Side-chain chemistry at a nanobody interface with a DUF1844 protein

A binder for this site on the DUF1844 domain-containing protein from Verrucomicrobiota faces a mostly helical surface where leucine, valine and methionine lie among charged residues. It must cover nonpolar groups without stripping charges of water and leaving them unpaired. All structures and binding outcomes described here are computed predictions, not measurements.

Target sequence: MAEVQKDTIGSREDTLRFLDLVGLFSTQGMMALGKLANPATGKAEKNLAAAQLFIDMLDMLERKTRNNLTADEAKVLRSALTDLRLMFVEESKASTEPSKSEAQETGTNETKVRFQKKYD

Starting nanobody: DVQLVESGGGLVQAGGSLRLSCAASGFPSSFSGMYWGRQAPGKGREWVSGIQVSLGVTAYASSVKGRFTISRDNAKNTLYLQMNNLKPEDTALYYCVKGFFTPKSDIEILEKYGYWGQGTQVTVSS

A model of the two together, with the target as the first chain:
Amino acid sequence: MAEVQKDTIGSREDTLRFLDLVGLFSTQGMMALGKLANPATGKAEKNLAAAQLFIDMLDMLERKTRNNLTADEAKVLRSALTDLRLMFVEESKASTEPSKSEAQETGTNETKVRFQKKYD
Amino acid sequence: DVQLVESGGGLVQAGGSLRLSCAASGFPSSFSGMYWGRQAPGKGREWVSGIQVSLGVTAYASSVKGRFTISRDNAKNTLYLQMNNLKPEDTALYYCVKGFFTPKSDIEILEKYGYWGQGTQVTVSS
């Protein structure tokens, strides 16, 4: 009987595509949280409404794929959601508390440093 | 079929510079992550830097940030790593890697699913 080698190979490529999809949405979520500079503009601009949309899309993806992901796929998706949710809470608090905390605004350089520290 | 060919490694004194290149071919166009990884003698592989090719977003390991710059020439499908202010601890076999992109890289997942080249040796003398 012919082996299902094609299914195994296709499964790896589908895992790569899935991880890339998660990565695309989480990267855009982090840009919307001001954690990554937009390379087209060079600016890290916070847009919490957009950040919420990317988080909601990944959350929907998790619900619709439940029990159908490999361990690696599930790990990456859950890690992305956990990180984005934590950062969303932090940036939401920064937006509501710190009209006095704009002393920390130093432009795009601080955004690069903040991103590096939070994810290393 | 799928090829990643690194070049530009060599011997350099501490404080010096090198530029690594990686030519990629035979890949499906749907994969959006390119990376540099490295392996120092007697150690496991380490993620160094990555780029999301369509968005242009870059990321760096803390040990190289400010000294290394990843870039890509889209027209040539070539990945670069400009390495400045090199230190003896940067001595390693440097690999070009292609696959998915996530903003927080996991070397274990990247080793499992990424495509890795043969590597180019960088040796930094003190």

Residues are numbered sequentially along each chain, not by an antibody scheme. Initially, the binder's CDR1 loop meets target Leu16 and Asp20, CDR2 lies around target Thr27, and CDR3 spans nonpolar patches and the charged target residues Asp72, Lys75 and Asp83. Each mutant is made from, and compared with, the baseline, meaning the best binder so far.

Together, Ser32Phe, Val57Thr, Thr102Ile and Ile109Ser are predicted to make the binder stick less tightly. Phe32 gives up a side-chain hydrogen bond to target Asp20, while Ile102 still rests on target Gly23. Thr57 only grazes target Thr27, Met31, Leu36 and Pro39, which valine covered, and Ser109 leaves target Asp72 and Val76. Lost nonpolar packing may contribute, but salt bridges to target Lys75 and Asp83 also disappear.

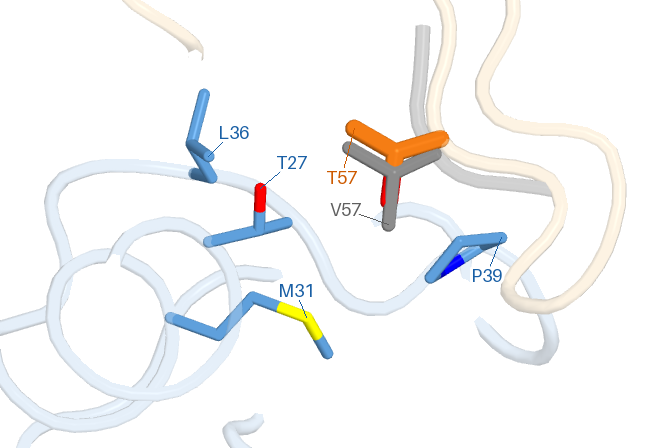
Val57Thr beside target Thr27, Met31, Leu36 and Pro39, with the old side chain gray, the new one orange and target residues blue. Here and below, any dashes link polar atoms that lie close in one sampled model; a bond that most other predictions lack is treated as absent in the text.

According to the model, Gly33Asn in CDR1 probably leaves affinity about the same. Asparagine hydrogen bonds to target Asp20, which glycine only brushed, and the pose shifts. Binder Lys98 and Tyr115 reach target Glu13, but binder Phe31 and Ser32 lose their contacts, so gains and losses seem to cancel.

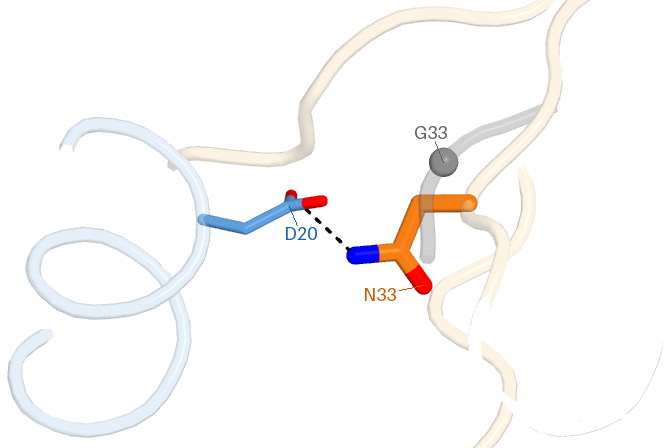
Gly33Asn beside target Asp20.

Gln52Tyr in CDR2 is expected to be detrimental to binding. The ring settles against target Leu24, which glutamine scarcely reached, but binder Ser32 and Phe101 lose backbone hydrogen bonds to target Asp20. The added packing apparently does not repay that cost.

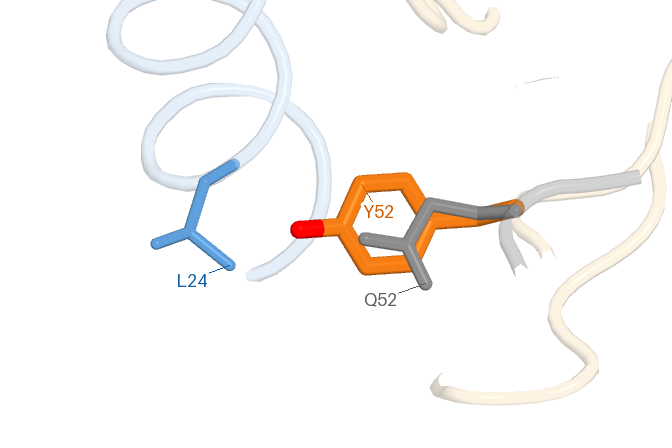
Gln52Tyr beside target Leu24.

For Leu55Met in CDR2, the computed verdict is neutral. Methionine keeps contact with target Thr27 and trades Leu24 for Met31, suggesting that either aliphatic side chain suits this patch.

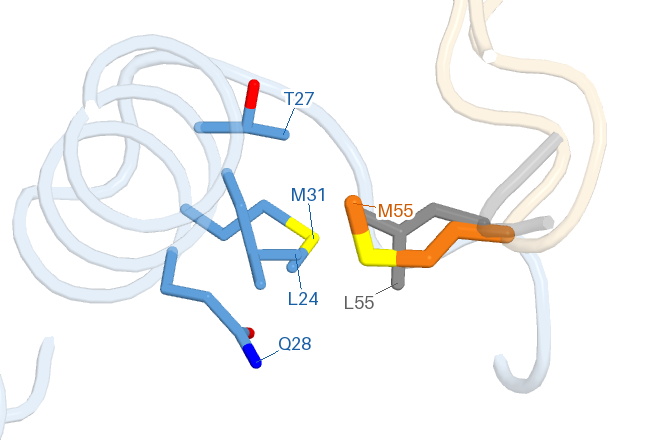
Leu55Met among target Leu24, Thr27, Gln28 and Met31.

Ser32Tyr in CDR1 is predicted to leave binding essentially unchanged. The backbone hydrogen bond to target Asp20 survives, and ring packing replaces the bond from serine's hydroxyl, which therefore appears replaceable.

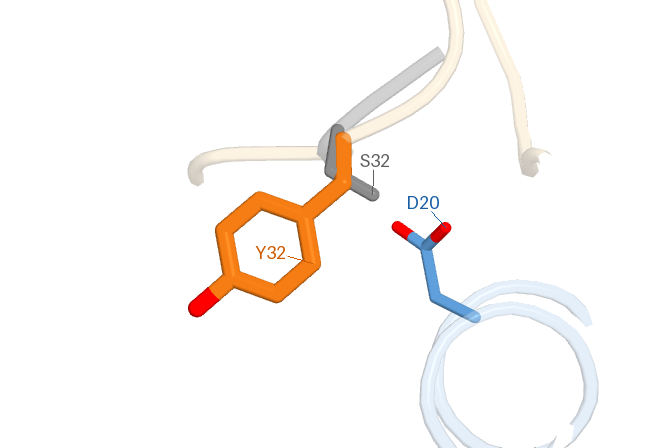
Ser32Tyr beside target Asp20.

The mutant combining Gln52Tyr, Leu55Met, Tyr113Leu and Gly114Gln is expected to bind far more weakly than the baseline. It cannot be placed reliably on the target, so its contacts are unknown. In CDR3, Tyr113 had covered target Thr15 and Leu16 and hydrogen bonded to Asp72, while Gly114 lay near target Arg12. Losing the phenol or glycine's flexibility could add to the penalty seen with Gln52Tyr alone.

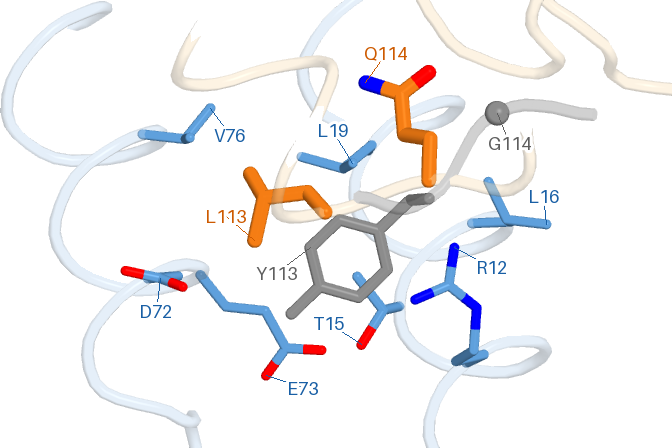
Tyr113Leu and Gly114Gln with target Arg12, Thr15, Leu16, Leu19 and Asp72.

With Phe31Asn in CDR1, the binder is modelled to stick much as before. Packing against target Leu16 disappears, as do the hydrogen bonds from binder Ser32 to target Asp20. A new bond from binder Tyr115 to target Glu13 may partly compensate.

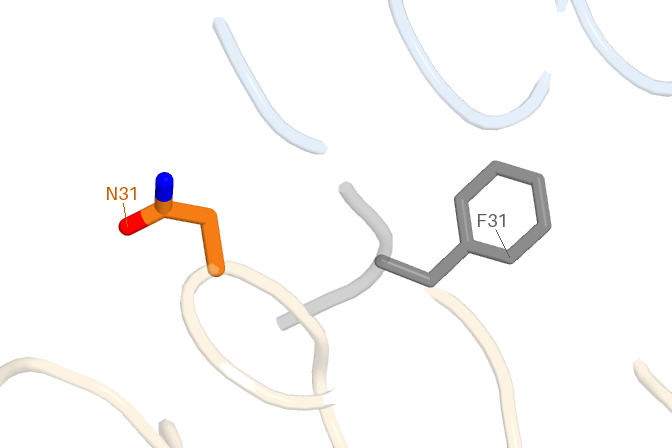
Phe31Asn, with the old binder laid onto the new pose and no target residue close enough to draw.

In the model, Gly56Glu with Asp106Gly probably lowers affinity. Position 56 in CDR2 only skims target Pro39 with either residue, whereas Gly106 in CDR3 forfeits a salt bridge to target Lys75. That loss is a plausible cause, although exchanging glycines may also alter both loops' flexibility.

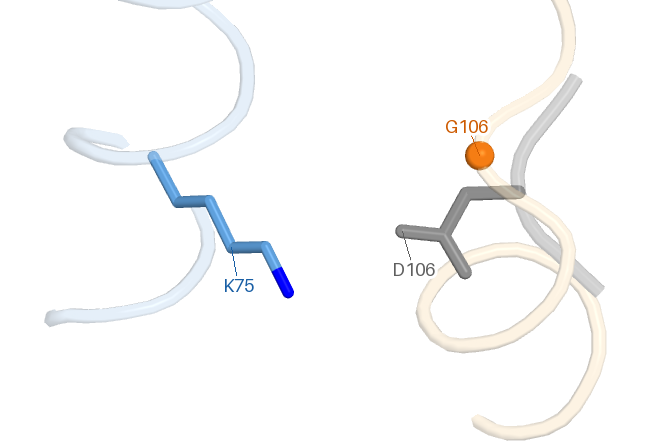
Asp106Gly beside target Lys75.

Leu55Tyr, Phe100Tyr, Ile109Met and Tyr113Phe are jointly predicted to harm binding. Tyr100 and Met109 retain their predecessors' partners, but Tyr55 keeps target Leu24 without Thr27. Phe113 still covers target Thr15 and Leu16 and adds Leu19, yet the hydrogen bonds to target Asp72 and Arg12 are gone. A ring alone may be insufficient there, though the effect is not isolated. The starting design remains the baseline.

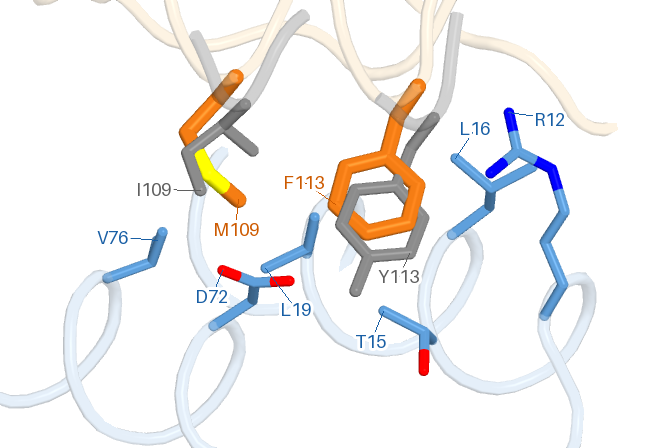
Tyr113Phe and Ile109Met with target Arg12, Thr15, Leu16, Leu19, Asp72 and Val76.

For Ser30Gly with Thr102Phe, the computed verdict is a gain. In CDR3, threonine met only target Gly23, whereas phenylalanine also reaches Leu19, Val22, Ser26 and Val76. A glycine leaves a hollow on a helix surface, and filling it plausibly outweighs the loss of a salt bridge to target Asp83 and a backbone bond to Asp20. Position 30 in CDR1 stays marginal to the interface. Both mutations enter the baseline.

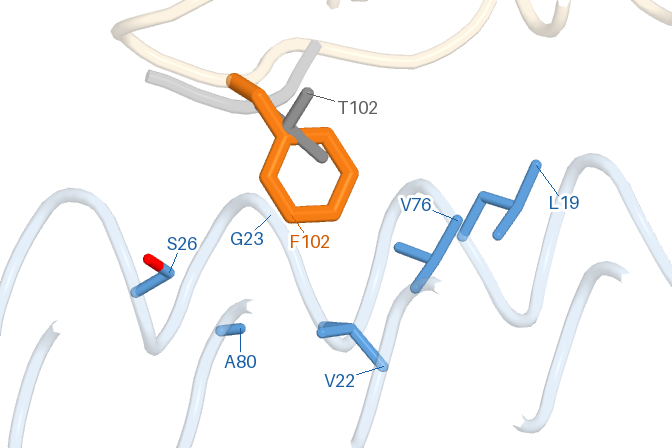
Thr102Phe among target Leu19, Val22, Gly23, Ser26, Val76 and Ala80.

The combination of Phe31Arg, Gln52His, Ser54Asp and Phe100Pro is predicted to strengthen binding. Arg31 exchanges packing against target Leu16 and Arg17 for a salt bridge to Glu13 and a backbone bond to Asp20. Pro100 keeps phenylalanine's contacts with target Leu16, Leu19 and Asp20 and may stiffen CDR3, where binder Phe101 regains its backbone bond. Positions 52 and 54 in CDR2 make little or no contact before or after. Credit cannot be divided, and all four are carried forward.

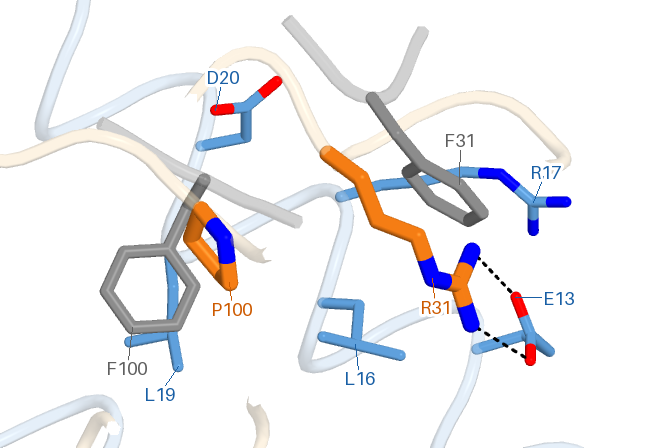
Phe100Pro and Phe31Arg with target Glu13, Leu16, Arg17, Leu19 and Asp20.

The CDR3 mutant with Phe101Met and Tyr113Asp is expected to bind far more weakly. No dependable bound arrangement emerges. Phe101 had lain against target Thr27, and Tyr113 against target Thr15, Leu16, Leu19 and Asp72. Aspartate would put a negative charge beside those leucines and another carboxylate, a likely liability, though Met101 may share responsibility.

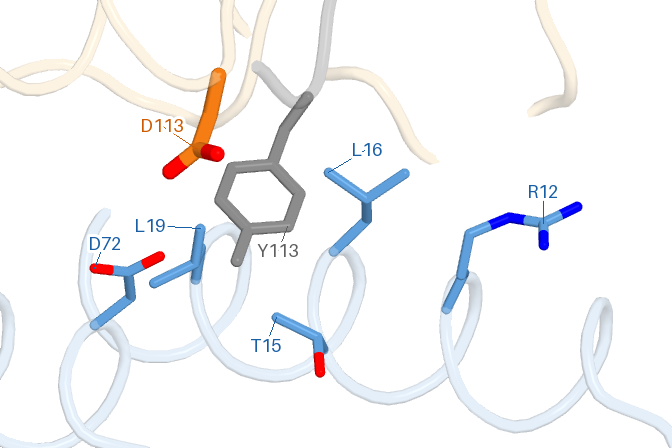
Tyr113Asp with target Arg12, Thr15, Leu16, Leu19 and Asp72.

Ser105Val in CDR3 is modelled to make the binder stick more tightly. Neither residue touches the target consistently, although nearby binder Pro103 recovers contact with target Leu36. Branched valine might favor a useful loop shape, but direct contacts do not explain the result. Val105 joins the baseline.

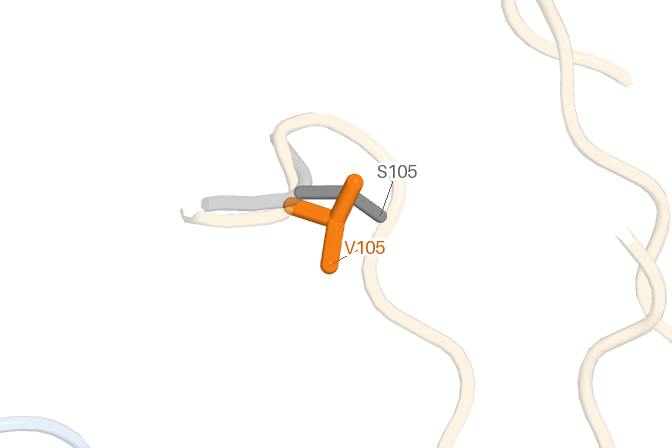
Ser105Val, with no target residue close enough to draw.

Per the model, Phe101Leu with Tyr113Trp probably lowers affinity sharply. Leu101 leaves target Asp20 and Thr27 for Val76, while binder Phe102 loses target Val22 and Val76. Trp113 preserves tyrosine's contacts, including a hydrogen bond to target Asp72. This suggests a disturbed CDR3, which either the leucine or the bulkier indole could cause.

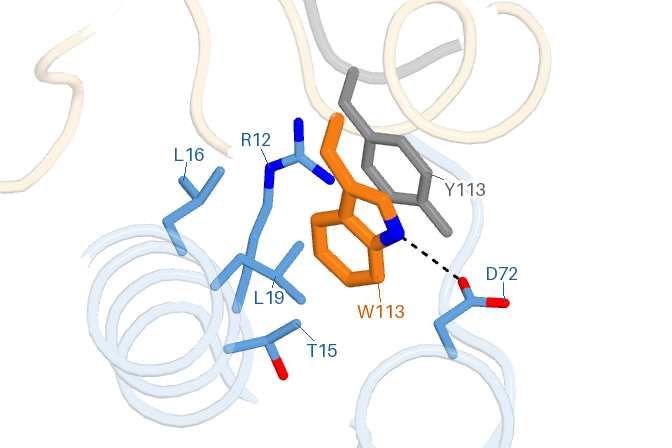
Tyr113Trp with target Arg12, Thr15, Leu16, Leu19 and Asp72.

Gly30Arg, Arg31Tyr, Pro103Leu and Asp106Tyr are together expected to impair binding. Arg30 remains peripheral, and Leu103 in CDR3 keeps target Met30 and Leu36 but loses Thr27. Tyr31 meets target Leu16, and Tyr106 meets target Val76 and Ser79, replacing salt bridges to target Glu13 and Lys75. The new contacts apparently cannot offset the loss of charge pairs and proline's rigidity.

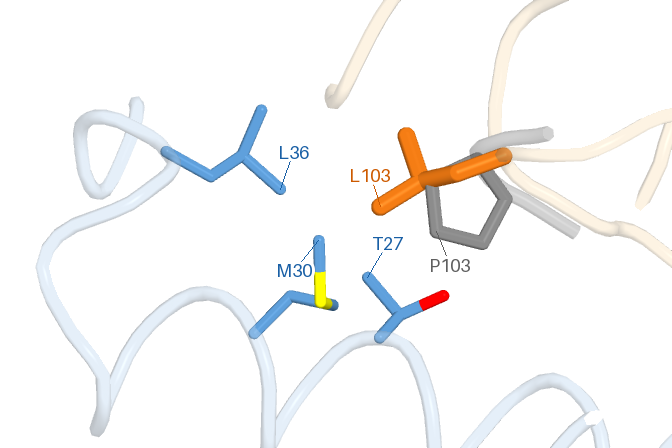
Pro103Leu beside target Thr27, Met30 and Leu36.

For Gly30Ser with Phe102Leu, the computed verdict is a loss. Ser30 gains a hydrogen bond to target Glu13, but Leu102 retains only target Val76, releasing Leu19, Val22 and Gly23. This fits a hollow better filled by an aromatic ring, although position 30 again changes alongside it.

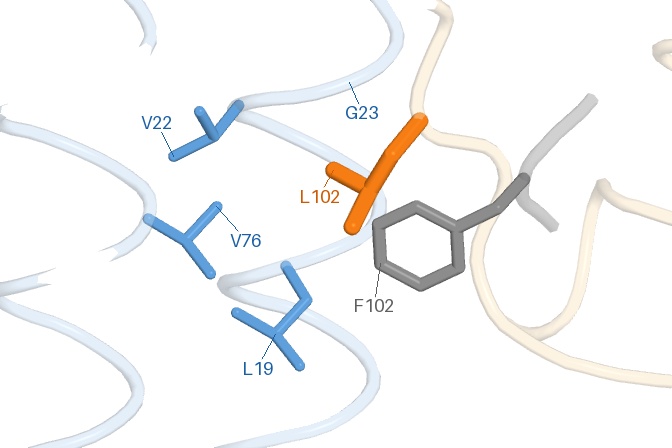
Phe102Leu among target Leu19, Val22, Gly23 and Val76.

The set Gly30Gln, Phe101His, Lys104Leu and Lys112Arg is predicted to weaken binding. Gln30 hardly engages the target, and Arg112 preserves lysine's bonds to target Arg12 and Asp72. His101 adds a hydrogen bond to target Thr27, while Leu104 replaces a salt bridge to target Asp83 with packing against it and Met30. The lost charge pair may matter, as may binder Phe102 withdrawing from target Val22 and Gly23.

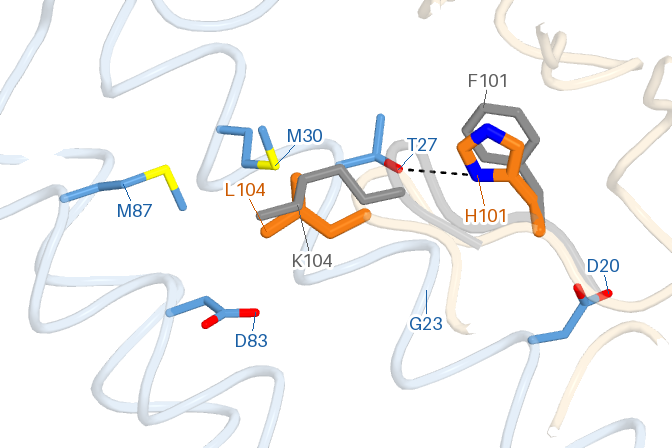
Phe101His and Lys104Leu with target Asp20, Gly23, Thr27, Met30, Asp83 and Met87.

The best design overall carries Ser30Gly, Phe31Arg, Gln52His, Ser54Asp, Phe100Pro, Thr102Phe and Ser105Val. It is predicted to bind far better than the starting nanobody, and its interface is modelled with confidence.

Final sequence: DVQLVESGGGLVQAGGSLRLSCAASGFPSGRSGMYWGRQAPGKGREWVSGIHVDLGVTAYASSVKGRFTISRDNAKNTLYLQMNNLKPEDTALYYCVKGPFFPKVDIEILEKYGYWGQGTQVTVSS

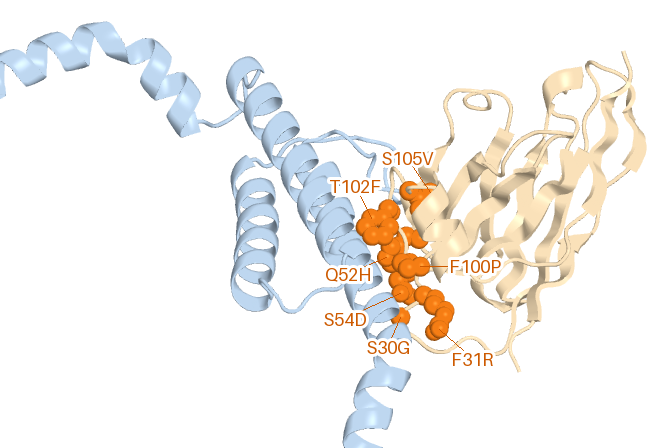
The final complex, with the target pale blue, the binder pale orange and side chains that differ from the start as orange spheres.

The predictions favor a binder whose CDR3 lays rings across the target's nonpolar surface: Pro100 over target Leu16 and Leu19, Phe101 against Thr27, Phe102 over Gly23 between Val22 and Val76, and Pro103 against Met30 and Leu36. At binder position 113 they favor tyrosine, which combines packing with a hydrogen bond to target Asp72. These preferences are inferred from combined mutations. Only Val105 shows a predicted benefit in isolation, apparently an indirect one.

Around this core, the predictions favor complementary charges, pairing binder Arg31 with target Glu13, Lys104 with target Asp83, Asp106 and Glu108 with target Lys75, and Lys112 with target Asp72. They also favor backbone hydrogen bonds to target Asp20 and aliphatic side chains at binder positions 55 and 57, while CDR1 tolerates several substitutions. Changes to avoid are tyrosine at binder position 52 and, on the less direct evidence of combined mutants, replacing Phe101, Phe102 or Tyr113, making Val57 or Ile109 polar, or trading salt bridges for extra bulk.